Q: The target is the bacterial growth inhibitor PemK: MNRGELWTVSGGTDAQKPRPALIIQDDLFAASKSITLLPLTSQLTDAPLLRLTVEPGQLTGLERVSQIMVDKLTTVRRANVGQRMGRVDAKTMVAVEQSLAVFLGLGR

The starting binder is a nanobody: EVQLVESGGGLVQAGGSLGLSCSASGLDFSLASVGWYRQAPGKQREFVARIYLDGSTYYADTVKGRFTISRDNAKNTVYLQMNSLKPEDTAVYYCSSPDEDWERYWGQGTLVTVSS

Where do they meet?

A: The site spans PemK's strand residues Arg19, Pro20, Leu40, Thr41 and Ser66, and its loop residues Lys17, Ser42 to Leu44, Glu55 to Gln58 and Leu62 to Val65. The nanobody reaches it with its binding loops, CDR1, CDR2 and CDR3. Numbering is sequential along each chain, without an antibody scheme. Every structure here is a model, and every binding outcome is a prediction from those models rather than a measurement.

Q: With the starting nanobody as the current lead, what does S33L in CDR1 do?

A: It is predicted to diminish binding. The binder's Ser33 hydrogen-bonds to the backbone of PemK's Glu63 through both its backbone and its hydroxyl. Leucine keeps only the backbone bond, and although it reaches PemK's Pro56, the binder's Arg50 loses its salt bridge to Glu63. The larger side chain probably crowds its neighbors.

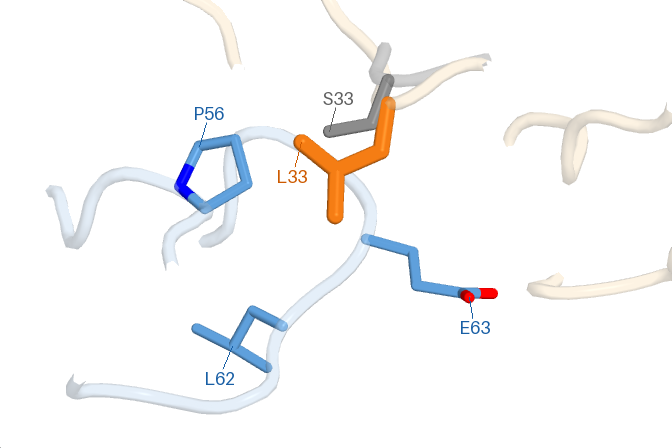
S33L beside PemK's Pro56, Leu62 and Glu63, with the old side chain gray, the new one orange and target residues blue. Dashes in these pictures mark polar contacts in a single prediction; some don't hold up in repeat predictions, and the text doesn't count them.

Q: What about P98R in CDR3?

A: Predicted affinity decreases. Like proline, arginine lies against PemK's Glu63 and Arg64 and makes a backbone hydrogen bond to Arg64. It even adds a salt bridge to Glu63, so the contacts don't explain the decline. A positive charge beside Arg64 may be costly.

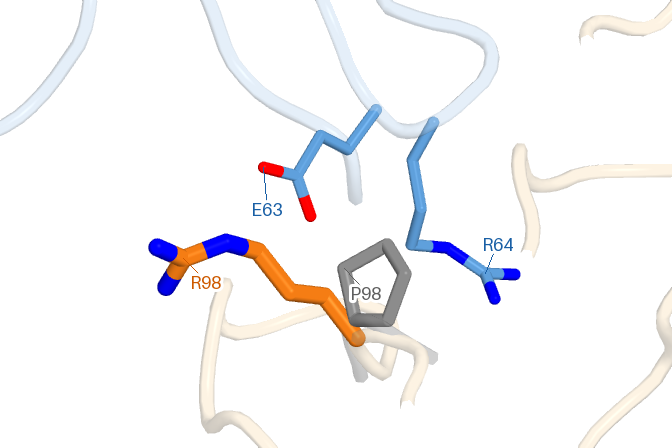
P98R with PemK's Glu63 and Arg64.

Q: And E103R, farther along CDR3?

A: This mutant is predicted to bind far worse. The binder's Glu103 forms a salt bridge with PemK's Lys17, and arginine would presumably turn that attraction into repulsion. The mutant cannot be placed reliably, so its contacts are unknown.

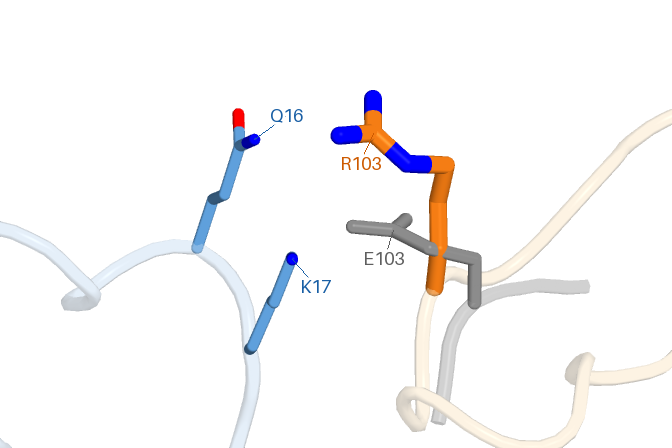
E103R with PemK's Gln16 and Lys17.

Q: How does P98G fare?

A: It is predicted to destabilize the complex severely, and no dependable binding arrangement emerges. Glycine removes the ring that rests against PemK's Glu63 and Arg64, and it may also leave CDR3 too flexible.

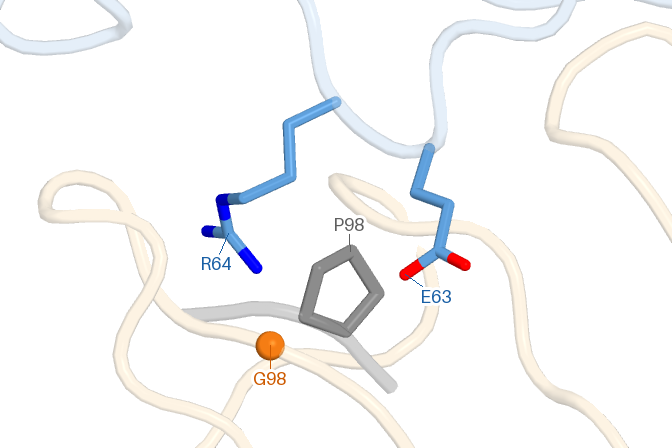
P98G with PemK's Glu63 and Arg64.

Q: What happens with T57I/Y58I in CDR2?

A: The pair is predicted to be harmful. Binder position 57 only grazes PemK's Gln58 either way, and Ile58 touches that glutamine as tyrosine does. The main losses lie in CDR1, where Leu31 gives up its backbone bond and side-chain contact with PemK's Val65. New hydrogen bonds elsewhere apparently fail to compensate.

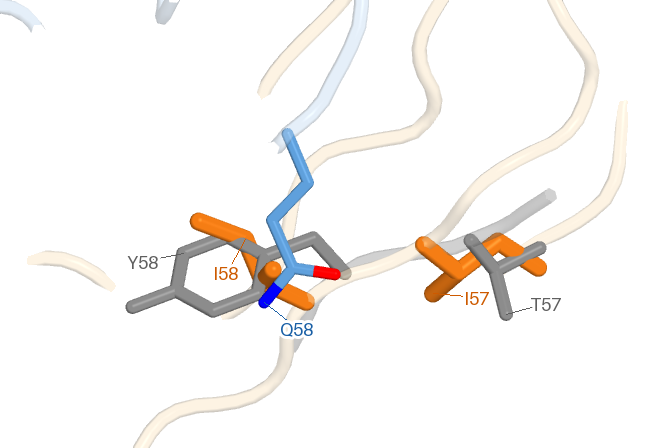
T57I/Y58I with PemK's Gln58.

Q: And Y58H/E100Y, in CDR2 and CDR3?

A: Predicted affinity decreases sharply, and the modeled placement is uncertain. In the current lead, Tyr58 leans on PemK's Gln58, while Glu100 hydrogen-bonds to PemK's Ser42 and Gln43 and pairs with its Arg64. Either substitution could be responsible.

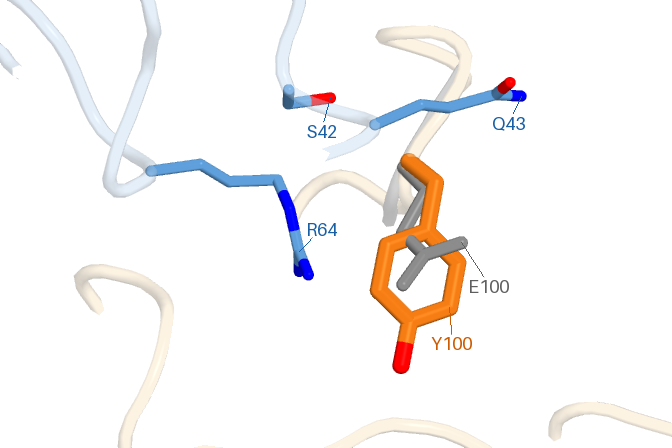
E100Y with PemK's Ser42, Gln43 and Arg64.

Q: What does L31G/Y52L do, in CDR1 and CDR2?

A: It is predicted to diminish binding greatly. The binder's Leu31 sits against PemK's Val65, and its Tyr52 covers PemK's Pro56, Gly57 and Gln58. Shrinking both plausibly removes too much contact surface, though there is no trustworthy model to show it.

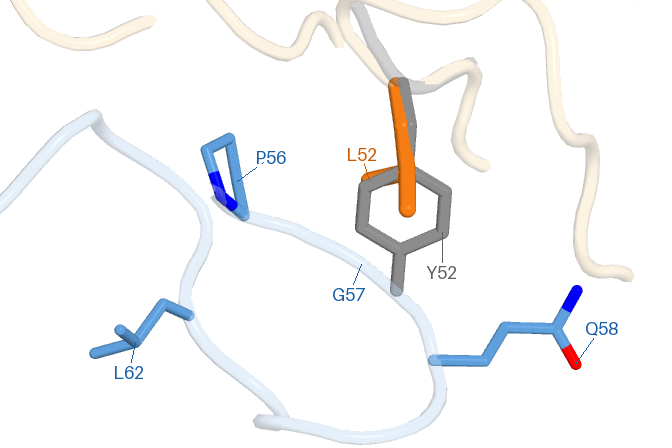
Y52L, with the mutant laid onto the earlier design's pose, near PemK's Pro56, Gly57, Gln58 and Leu62.

Q: How about Y52F/W102Y, in CDR2 and CDR3?

A: This mutant is predicted to bind worse. Tyr102 keeps tryptophan's contacts with PemK's Arg19, Pro20, Thr41 and Ser42, and adds hydrogen bonds to Ser66 and the backbone of Thr41 and Ser42. However, Phe52 no longer touches PemK's Pro56, and the binder's Glu100 loses its salt bridge to Arg64. The separate effects of the substitutions are unclear.

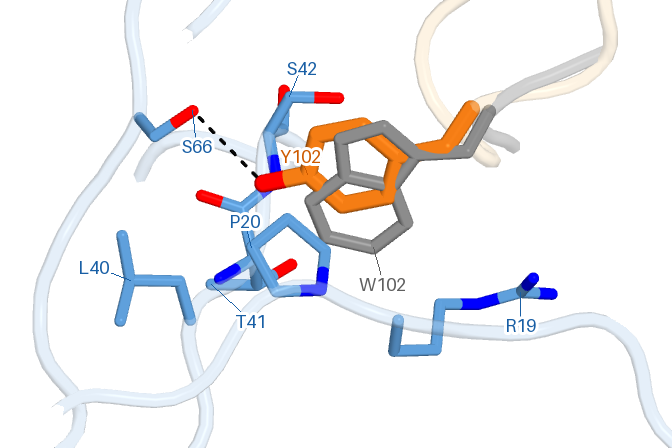
W102Y among PemK's Arg19, Pro20, Leu40, Thr41, Ser42 and Ser66.

Q: And P98L/E103Q, both in CDR3?

A: Together they are predicted to destabilize the complex, with no reliable geometry to inspect. Leucine replaces the proline beside PemK's Glu63 and Arg64, and neutral glutamine cannot form a salt bridge with PemK's Lys17. The missing charge is a plausible cause, consistent with E103R, but it isn't isolated here.

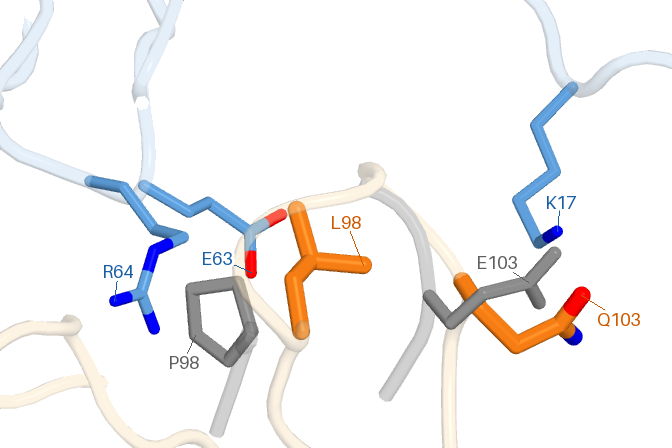
P98L/E103Q with PemK's Lys17, Glu63 and Arg64.

Q: What about L53H/W102Y, in CDR2 and CDR3?

A: It is predicted to boost binding and becomes the current lead. Where Leu53 touches only PemK's Pro56, histidine also reaches Val65 and hydrogen-bonds to Glu55. Tyr102 again bonds to PemK's Thr41, Ser42 and Ser66, and the binder's Tyr52 gains a hydrogen bond to Gln58. Both new rings combine packing with polar bonding, which may outweigh Glu100's lost links to PemK's Ser42 and Arg64. Neither can take sole credit.

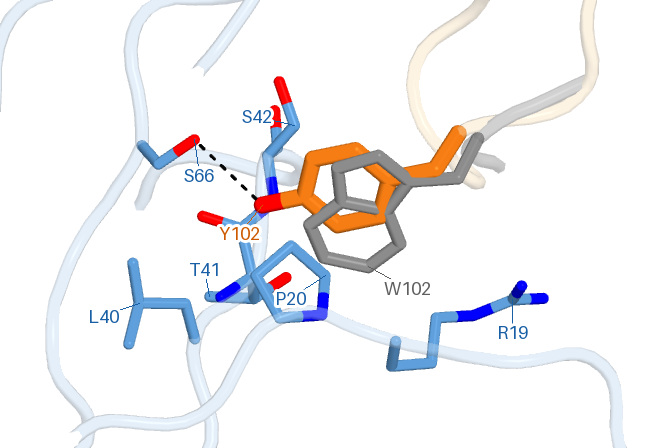
W102Y with PemK's Arg19, Pro20, Leu40, Thr41, Ser42 and Ser66.

Q: What does A32V in CDR1 do?

A: Predicted affinity increases, so the current lead takes on Val32. Like alanine, valine rests against PemK's Arg64. The gains appear elsewhere: the binder's Leu31 nestles against PemK's Leu44 and Val65, and its Asp101 forms a salt bridge with Arg19. The extra bulk may seat CDR1 more snugly.

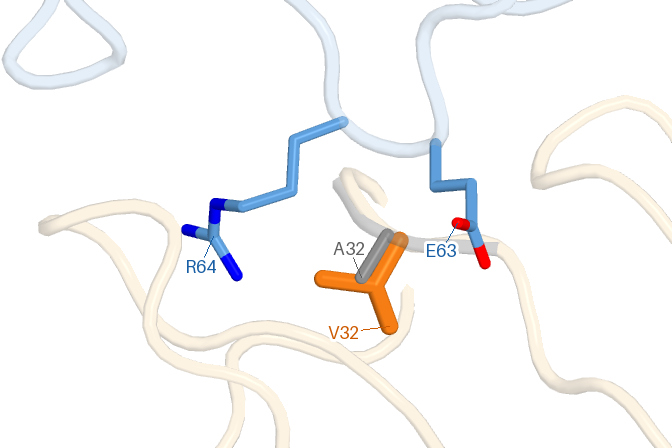
A32V with PemK's Glu63 and Arg64.

Q: And Y52F/Y102L?

A: The combination is predicted to be very harmful, leaving the nanobody's position in doubt. Both substitutions remove a hydroxyl, from Tyr52, which bonds to PemK's Gln58, and from Tyr102, which bonds to Thr41, Ser42 and Ser66. Leucine also lacks the flat ring that lies against PemK's Pro20. Any of these losses could contribute.

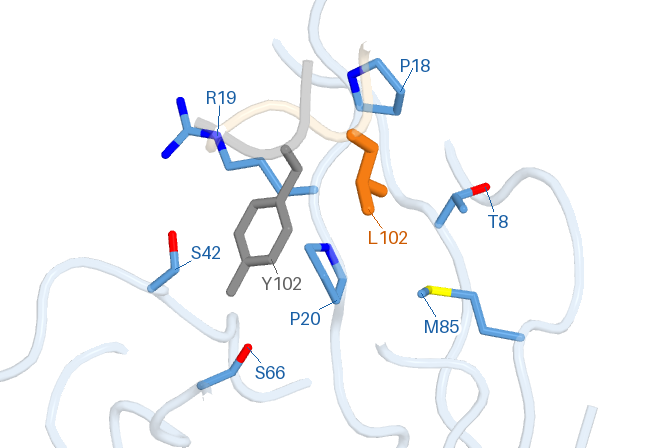
Y102L among PemK's Thr8, Pro18, Arg19, Pro20, Ser42, Ser66 and Met85.

Q: How does H53T in CDR2 fare?

A: It is predicted to bind much worse. Threonine still touches PemK's Pro56 but loses histidine's hydrogen bond to Glu55 and its contact with Val65. The binder's Leu31 also lets go of PemK's Leu44 and Val65. This position seems to need reach as well as polarity, since leucine also misses Glu55.

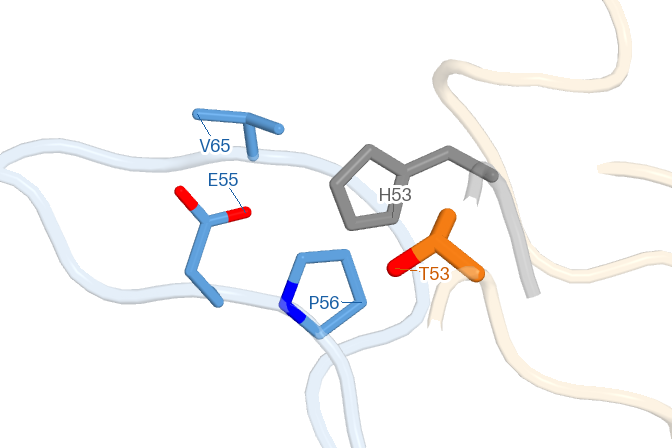
H53T with PemK's Glu55, Pro56 and Val65.

Q: What happens with P98L/D101Y in CDR3?

A: The pair is predicted to stabilize the complex, and both substitutions join the current lead. Leu98 retains the contact with PemK's Glu63 and the backbone bond to Arg64. Tyr101 trades aspartate's salt bridge with PemK's Arg19 for packing and a hydrogen bond at Gln43, while the binder's Tyr102 now touches Arg19. Their shares can't be separated, but leucine's presence here makes E103Q the likelier problem in P98L/E103Q.

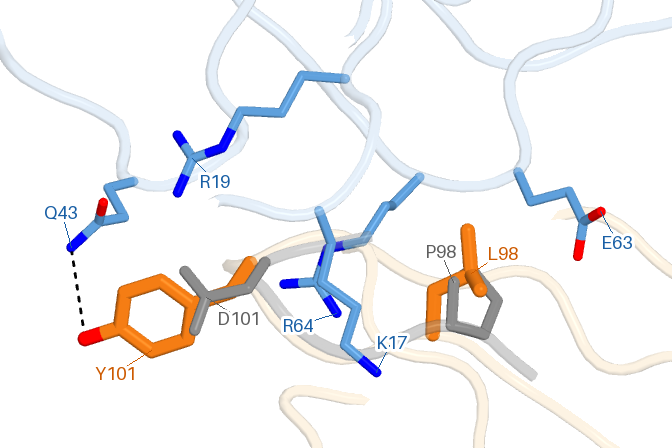
P98L/D101Y with PemK's Lys17, Arg19, Gln43, Glu63 and Arg64.

Q: And L27Y/L98F, in CDR1 and CDR3?

A: Predicted affinity decreases steeply. The binder's Leu27 just brushes PemK's Arg64, and its Leu98 fits against Glu63. An aromatic ring may be too bulky at either spot, but the modeled complex is too uncertain to tell.

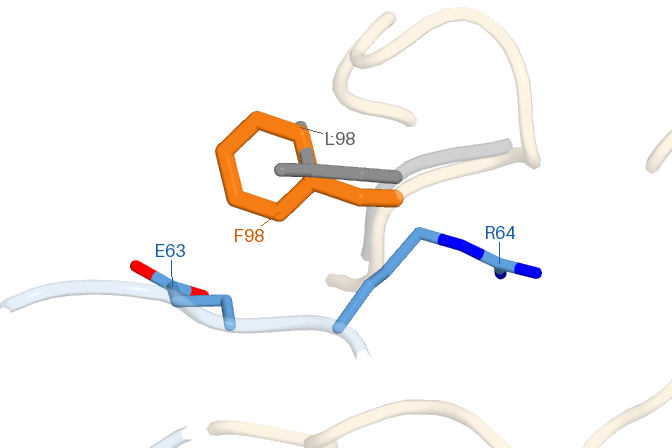
L98F with PemK's Glu63 and Arg64.

Q: What about S33A/E100R, in CDR1 and CDR3?

A: It is predicted to be harmless but no help, so the current lead stays. Ala33 lacks serine's hydroxyl bond but keeps the backbone bond and contact with PemK's Glu63. Arg100 touches PemK's Gln43 as glutamate does, though the binder's Tyr101 loses its hydrogen bond there. Glu100 has no salt bridge in the current lead, which may be why reversing its charge is tolerated.

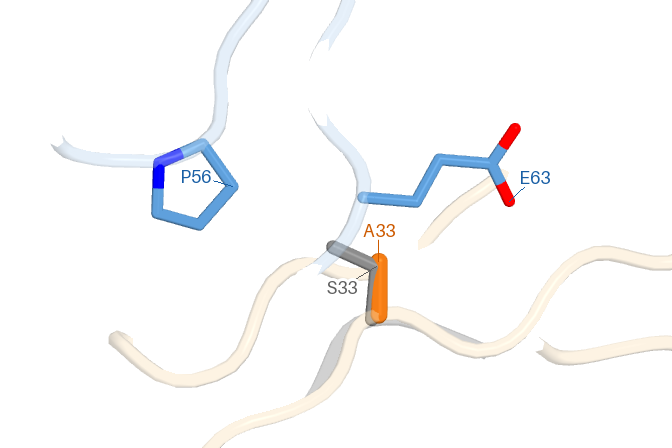
S33A with PemK's Pro56 and Glu63.

Q: And S33G/Y102I, in the same loops?

A: This pair is predicted to diminish binding drastically. Gly33 retains only the backbone bond to PemK's Glu63. Ile102 touches just PemK's Pro20, giving up tyrosine's hydrogen bonds and its contacts with Arg19, Thr41, Ser42 and Arg64. That broader loss probably dominates, as Y102L would also suggest, though neither substitution at 102 appears alone.

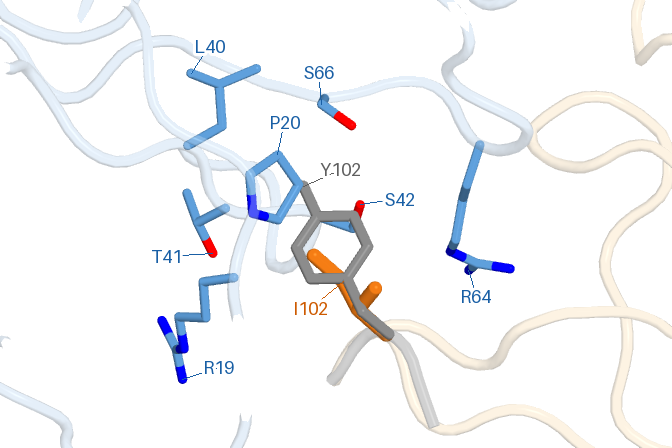
Y102I among PemK's Arg19, Pro20, Leu40, Thr41, Ser42, Arg64 and Ser66.

Q: What does Y58V in CDR2 do?

A: Predicted affinity is essentially unchanged, and the current lead keeps Tyr58. Valine still meets PemK's Gln58, although the binder's Tyr52 loses its hydrogen bond to that residue. An aromatic ring appears dispensable at binder position 58.

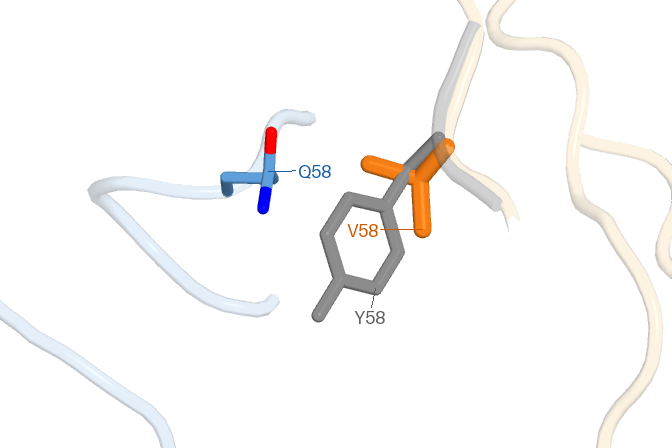
Y58V with PemK's Gln58.

Q: Which design comes out best overall?

A: The one carrying A32V/L53H/P98L/D101Y/W102Y. It is predicted to bind far better than the starting nanobody, and its interface is modeled with confidence.

Its sequence is: EVQLVESGGGLVQAGGSLGLSCSASGLDFSLVSVGWYRQAPGKQREFVARIYHDGSTYYADTVKGRFTISRDNAKNTVYLQMNSLKPEDTAVYYCSSLDEYYERYWGQGTLVTVSS

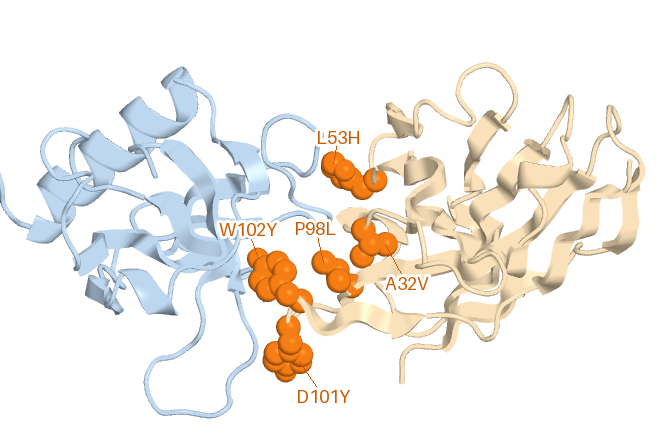
The whole final complex, with PemK pale blue, the nanobody pale orange and side chains that differ from the start as orange spheres.

Q: So what does PemK want from a binder?

A: The predictions favor rings that both pack and hydrogen-bond: the binder's Tyr102 at PemK's Pro20, Thr41, Ser42 and Ser66, His53 at Glu55 and Val65, Tyr52 along Pro56 to Gln58, and Tyr101 at Gln43. The evidence is most direct for His53, since the tyrosines change only alongside other substitutions.

Around PemK's Glu63 to Val65, they favor backbone hydrogen bonds supported by modest side chains on the binder: leucine at 31 and 98, valine at 32, and serine or alanine at 33. The best design also keeps complementary charges, with its Glu103 facing PemK's Lys17 and its Arg50 and Arg104 facing Glu63. Binder positions 58 and 100 look more forgiving, accepting valine and arginine respectively.

The predictions argue against a positive charge at binder position 103, leucine at 33, threonine at 53, and glycine or arginine at 98. On evidence from paired substitutions, aliphatic residues at 102 and loss of the tyrosine at 52 are also best avoided.